Designing a minibinder for a bacterial corrinoid adenosyltransferase

The starting design is a helical minibinder of 72 residues that lies across loops and helices of its target, a bacterial corrinoid adenosyltransferase. All structures and binding outcomes here come from computation, and none has been measured.

Target sequence: MGFKIYTKAGDDGKTGLIGGERVSKHHIRVESYGTVDELNSHIGMIRCHVKGKTEEILLAEVQNDLFTIGSFLASAASSNISLPELGEEKIGRLESEIDRLTAVLPELKNFILPGGSIQGAQAHVARCVCRRAERLVVQLSDIEDVPAFVIKYLNRLSDYLFTLARFLDHQNGGIEIIWKPEK

Starting design: SRLIRYFRYASRQFSPSIVLQVGLNRLEEETDPDERRELRRFIARIAGREDKPSRFYKKNRDRFEAIFRALR

This is the structural model for those sequences.
């Protein structure tokens, strides 16, 4: 006997309720800021690998930004709290660091598999969680106003985490594992 | 084609920026004319999904413009 956790979220039978629309705004909001919190924890773990290095400085800034974003998402539309002006300079900061790391990496000619190093693998886990957070925020933005900055920030952060994972592999003697299609 | 199936699947896993980066670099190495054309079409489709030109697009404008011209 097993419990199907899958069926709890899907009221597929639509028993007088709009089953597909039973997922409340509150649920999507909780998943959104909960996932941002999870992401922040993964960023913290990466910081342990780069303690005392330049990369730690940006990651600490990212953790502060994610806390601000998470607080905003938890406050929802009912709050009198506006997202502080996290401006385009935050995006530019991520882009500058992507460019700096990229300058010492080989050209990316193939998709890669995570696992070149423990440090890079951890950054890839964070990247995946970041992408999940972005999808949830997009879903939330379909039903309430979410500043476009939040989605843009998470999108750019996932690119930074991808680049950071490659950099950590490179710095820790790892080998990028090329994803090759079968045959 | 098999190459396009590979890229199409990867586009679900990686951001458009990463997919375009791999696509552009792979196009420079692909010699099969049919695969090159299909890859160009794929790259153009991904690049066209954004509301505004991305930073990556702007930094690589000449490479993208060459693709659009080749598809004409």
């Amino acid at each position: 006997m097993g419990f199907k956790i899958y069926t709890k979220a899907g009221d597929d039978g639509k028993t007088g309720l709009i089953g597909g629309e039973r997922v409340s705004k509150h649920h999507i909001r909780v998943e959104s800021y909960g996932t941002v919190d999870e992401l922040n924890s993964h960023i913290g773990m990466i910081r342990c690998h780069v303690k005392g290095k330049t990369e730690e400085i940006l990651l600490a800034e990212v953790q502060n930004d994610l806390f601000t974003i998470g607080s905003f998402l938890a406050s929802a539309a009912s709050s009198n709290i506006s997202l502080p002006e996290l401006g385009e300079e935050k995006i530019g900061r991520l882009e500058s660091e992507i460019d700096r790391l990229t300058a010492v990496l080989p050209e990316l000619k193939n998709f890669i598999l995570p696992g070149g190093s423990i440090q890079g693998a951890q950054a890839h886990v964070a990247r995946c969680v970041c992408r999940r957070a972005e999808r949830l925020v997009v879903q939330l933005s379909d039903i309430e106003d979410v500043p476009a900055f939040v989605i843009k920030y998470l999108n750019r952060l996932s690119d930074y985490l991808f680049t950071l994972a490659r950099f950590l592999d490179h710095q820790n003697g790892g080998i990028e594992i090329i994803w090759k299609p079968e045959k | 084609s098999r190459l396009i199936r590979y890229f199409r699947y990867a586009s679900r896993q990686f951001s458009p920026s990463i997919v375009l980066q791999v696509g552009l670099n792979r196009l420079e190495e692909e010699t099969d004319p049919d695969e090159r054309r299909e890859l160009r079409r794929f790259i153009a489709r991904i690049a066209g999904r954004e509301d505004k030109p991305s930073r990556f697009y702007k930094k690589n404008r000449d490479r993208f413009e060459a693709i659009f011209r080749a598809l004409r």

Binder residues Y6, F7, A10, F14, V19 and V22 gather around F111, in a target loop. Nearby, the binder's F14 and I18 rest on target F162, and its S15 hydrogen-bonds to target D159. Salt bridges join binder E29 to target K109, binder R55 to target E95 and D99, and binder K59 to D99.

Each mutant is made from the best design so far, the incumbent, and compared with it. Substitutions carry forward only when the mutant takes its place.

Problem. Binder F14, in a loop, touches target F111, R127 and F162, while R55, in helix 4, pairs with target E95 and D99. What do F14H and R55D do together?

Solution. The mutant is a poorer predicted binder and cannot be placed reliably on the target. Histidine is more polar than phenylalanine, and aspartate would face an acidic patch, so either substitution could be responsible.

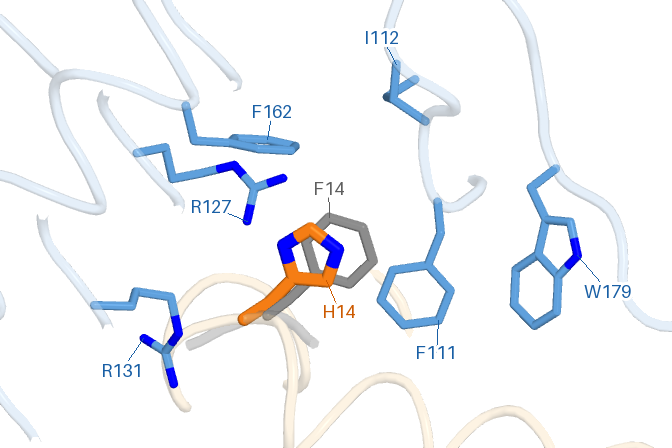
F14H is shown near target F111, R127 and F162, with the old side chain gray, the new one orange and target residues blue. These views use one predicted model apiece and draw its polar contacts as dashes; only those that persist from model to model count as bonds in the text.

Problem. Binder I18, in helix 2, rests against target F162. How does I18W fare?

Solution. It is a far poorer predicted binder, with no dependable bound arrangement. The likely reason is that tryptophan is too bulky for the space beside F162.

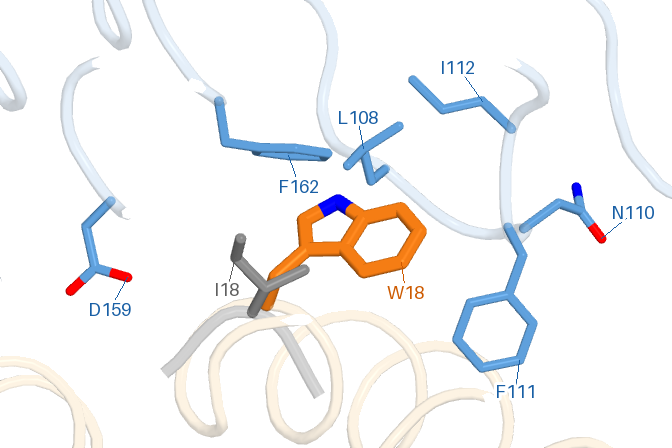
I18W is shown with target L108, F111, D159 and F162.

Problem. Binder Q21, also in helix 2, leans on target L108. What follows from Q21D?

Solution. Predicted binding is about the same, so the incumbent stays. The shorter aspartate only grazes L108, which suggests that this contact contributes little.

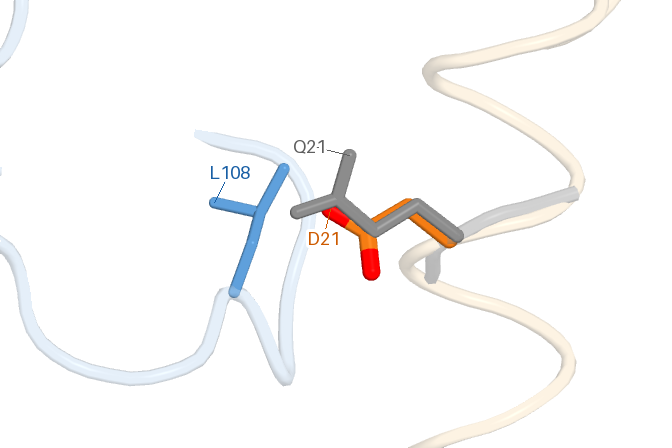
Q21D is shown beside target L108.

Problem. Binder E29, in helix 2, forms a salt bridge with target K109. What happens when E29R reverses its charge?

Solution. The mutant is neither a better nor a poorer predicted binder. R29 hydrogen-bonds to target N110 and the backbone of K109, while binder S17 and N25 gain hydrogen bonds to target D159 and E107, respectively. These may offset the lost salt bridge.

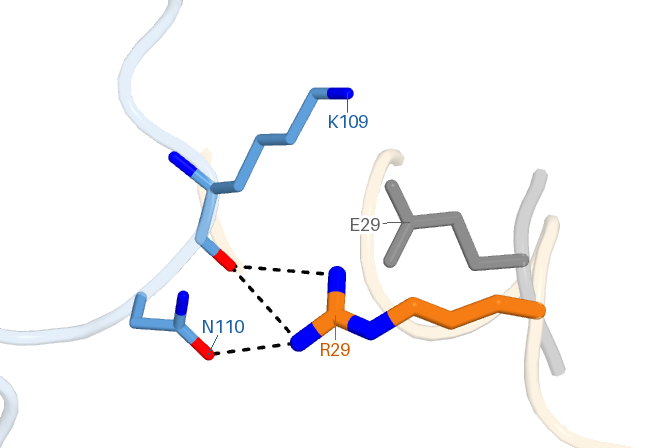
E29R is shown with target K109 and N110.

Problem. The backbone of binder Q13, in helix 1, hydrogen-bonds to target R127 and R131, and binder I18 meets target F162. How does Q13A combine with I18W?

Solution. The pair makes a poorer predicted binder whose position is uncertain. Crowding by tryptophan is again plausible. The setback is smaller than with I18W alone, but there are no reliable contacts to explain why.

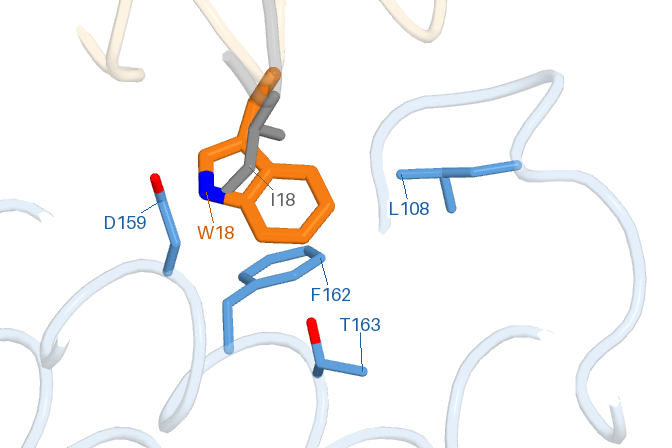
I18W is shown with target L108, D159, F162 and T163.

Problem. Binder Y9, in helix 1, has no consistent contact with the target. What does Y9R do?

Solution. This mutant is a better predicted binder and becomes the incumbent. R9 lies against target W179, and arginine's long, positively charged side chain suits an aromatic ring, which probably helps. Elsewhere, binder S17 gains a hydrogen bond to target D159, and binder F14 leaves target R127.

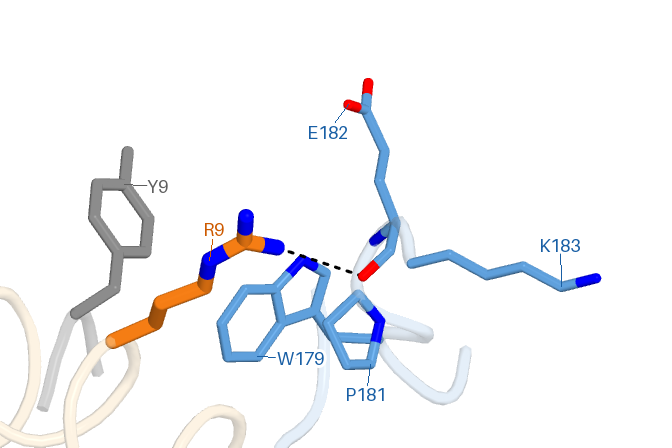
Y9R is shown with target W179, P181, E182 and K183.

Problem. In the incumbent's helix 1, A10 touches target F111, and Q13 now only brushes target R127 and R131. What comes of A10E with Q13R?

Solution. The result is a poorer predicted binder. E10 still meets F111, R13 hardly reaches the target arginines, and binder F14 regains R127. The contacts show no clear cause, though a carboxylate beside F111 or a positive charge near the arginines could be costly.

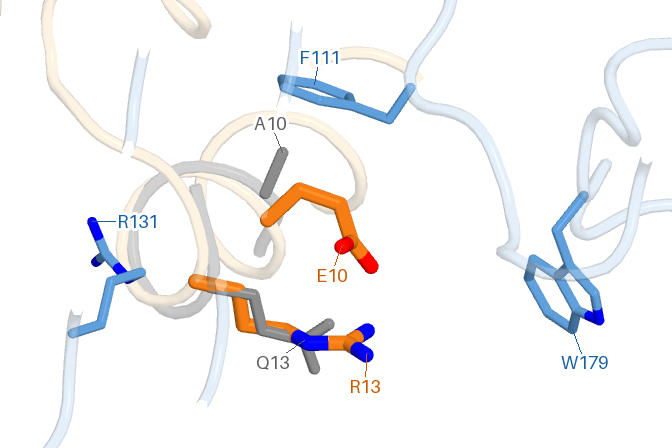
A10E and Q13R are shown with target F111, R131 and W179.

Problem. Binder Y6, in helix 1, nestles against target F111, W179 and P181 and hydrogen-bonds to the F111 backbone. Binder I18 sits on target F162. How do Y6F and I18E fare?

Solution. The mutant is a comparable predicted binder and is not kept. F6 retains the ring contacts without the hydrogen bond, and E18 still touches F162. Binder F14 shifts from F162 to W179, binder R26 gains a hydrogen bond to the target K109 backbone, and binder S15 and S17 lose theirs to target D159. Gains and losses may cancel.

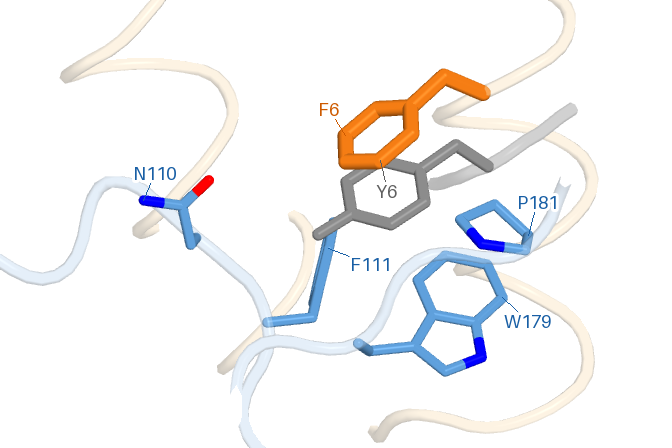
Y6F is shown with target F111, W179 and P181.

Problem. In binder helix 2, S17 hydrogen-bonds to target D159, and V22 fits against target L108, N110 and F111. What is the effect of S17A with V22P?

Solution. A far poorer predicted binder results, with no trustworthy placement. Proline tends to break helices and may distort this one where it meets the target loop. Alanine also removes the serine hydroxyl, so the blame cannot be assigned to proline alone.

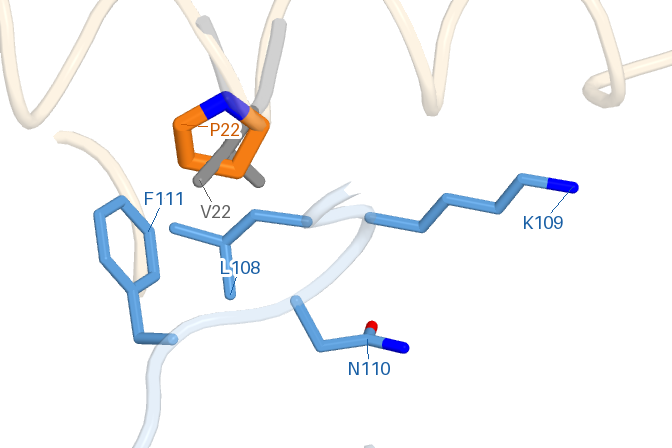
V22P is shown with target L108, K109, N110 and F111.

Problem. Binder Y6 contacts target F111, W179 and P181, while E28, in helix 2, sits near the like charge of target E107. What do Y6W and E28M bring?

Solution. The mutant is a poorer predicted binder. W6 keeps its neighbors, adds target K180 and moves its hydrogen bond from the backbone of F111 to that of W179. M28 makes no lasting contact. Binder R2, F14 and R55 gain interactions, while binder N25 loses E107. These changes do not readily explain the decline, and a busier interface need not be a better one.

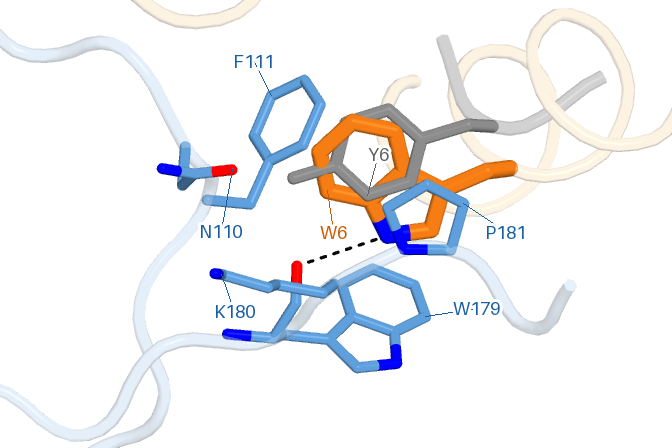
Y6W is shown with target F111, W179, K180 and P181.

Problem. Binder I18 touches target F162, and binder R55 forms salt bridges with target E95 and D99. How does I18V fare with R55H?

Solution. Together they give a better predicted binder, the new incumbent. V18 touches both F111 and F162 on the target. H55 settles against target E95, I98, D99 and R156 and hydrogen-bonds to D99. Binder R9 reaches target P181, F14 trades F162 for target I112, and R26 bonds to the target K109 backbone, while S15 and S17 release target D159. Smaller side chains may let the binder seat more snugly, though neither substitution is tested alone.

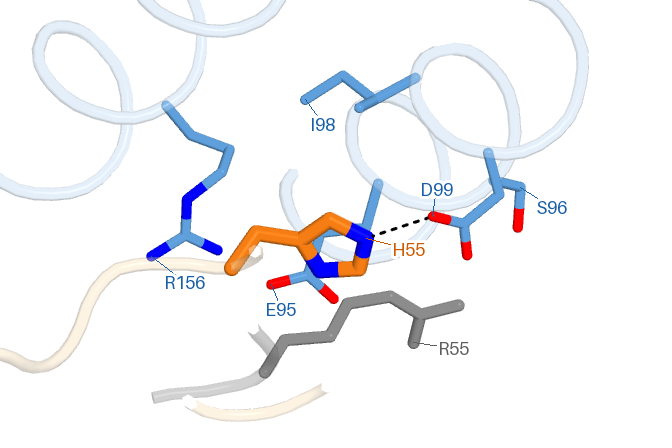
R55H is shown with target E95, I98, D99 and R156.

Problem. Binder A10 now contacts target F111 and W179, and binder Q21 rests on target L108. What happens with A10G and Q21D?

Solution. The mutant is a better predicted binder, and both substitutions carry forward. G10 and D21 only skim those target residues. Binder F14 returns from target I112 to F162, and binder R9 loses target P181. Since Q21D alone made little difference earlier, glycine may be helping by leaving room near the rings, although that comparison involves a different incumbent.

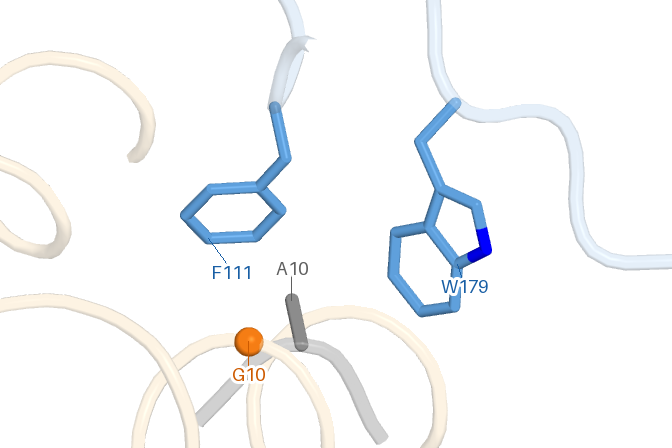
A10G is shown with target F111 and W179.

Problem. Binder R26, in helix 2, lies along target K109 and hydrogen-bonds to its backbone. What does R26E do?

Solution. It makes a far poorer predicted binder. E26 scarcely meets K109, binder N25 loses its contact with that lysine, and binder K52 comes near the like charge of target K152. Glutamate might seem a natural partner for lysine, but it cannot donate a hydrogen bond to a backbone carbonyl. Arginine's reach and donor groups probably matter more here than charge pairing.

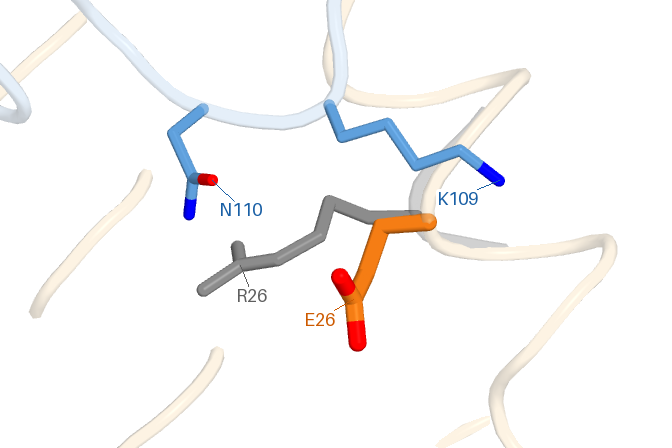
R26E is shown with target K109 and N110.

Problem. Binder F7, in helix 1, touches target F111, and K59, in helix 4, forms a salt bridge with target D99. How do F7L and K59N fare?

Solution. Predicted binding is essentially unchanged, and the incumbent stays. L7 still meets F111 and N59 hydrogen-bonds to D99, although binder N25 slips off target K109. Each replacement seems to do enough of the old residue's job.

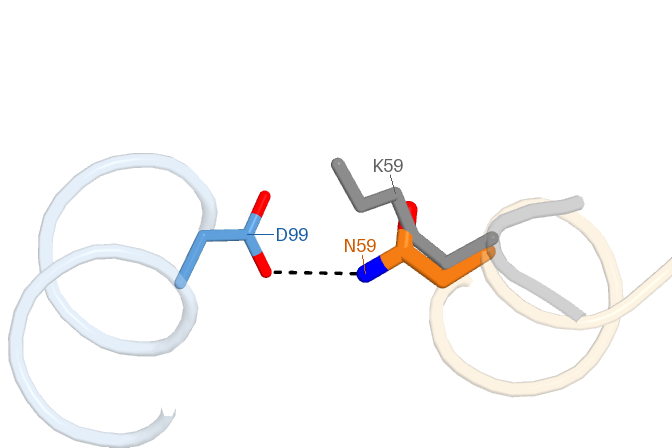
K59N is shown beside target D99.

Problem. Binder S15, in the loop after helix 1, hydrogen-bonds to target D159 in the current incumbent, and binder E28 lies near target E107. What follows from S15D with E28Y?

Solution. The mutant is a far poorer predicted binder, with no reliable position on the target. Aspartate would turn a hydrogen bond with D159 into repulsion between acids, a plausible cause. The bulky tyrosine may contribute too, particularly as both mutants that replace E28 fall behind.

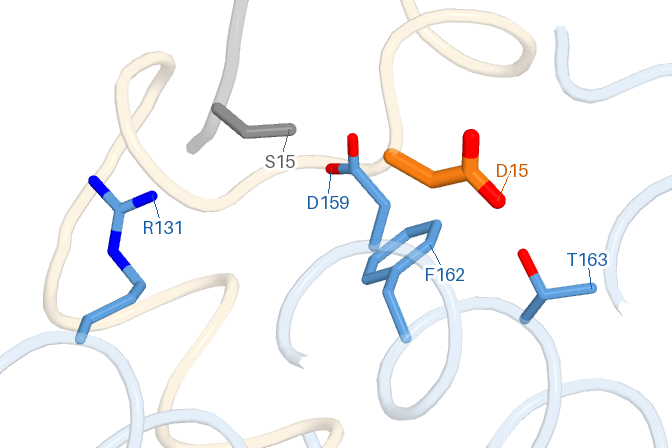
S15D is laid onto the earlier design's pose, with target R131, D159, F162 and T163.

The best design overall carries Y9R, A10G, I18V, Q21D and R55H. It is a far better predicted binder than the starting design, and its interface is modelled with confidence.

Final design: SRLIRYFRRGSRQFSPSVVLDVGLNRLEEETDPDERRELRRFIARIAGREDKPSHFYKKNRDRFEAIFRALR

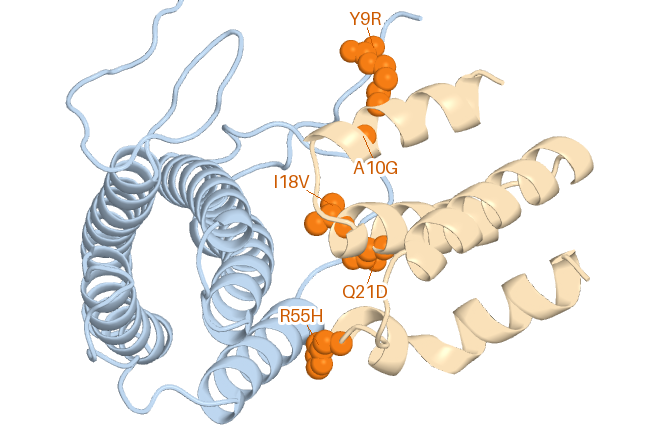
The final complex is shown with the target pale blue, the binder pale orange and the side chains that differ from the start as orange spheres.

The predictions favor a nonpolar core around target F111 and F162, supplied by binder Y6, F7, F14, V18, V19 and V22. Tyrosine or phenylalanine appears to serve at position 6, and phenylalanine or leucine at 7. Arginine at 9 suits target W179. Compact residues, glycine at 10 and valine at 18, belong to improved mutants, though each arrives with another substitution.

Around that core, the predictions favor hydrogen-bond donors: binder S15 and S17 for target D159, and binder N25 and especially R26 for the backbone of target L108 and K109. The target's acidic E95 and D99 are matched by histidine at binder position 55 and lysine or asparagine at 59. Binder positions 21 and 29 tolerate the changes tried. The clearest things to avoid are tryptophan at 18 and glutamate at 26. Paired substitutions also argue, less directly, against proline at 22, tryptophan at 6, histidine at 14 and acidic residues at 10, 15 or 55.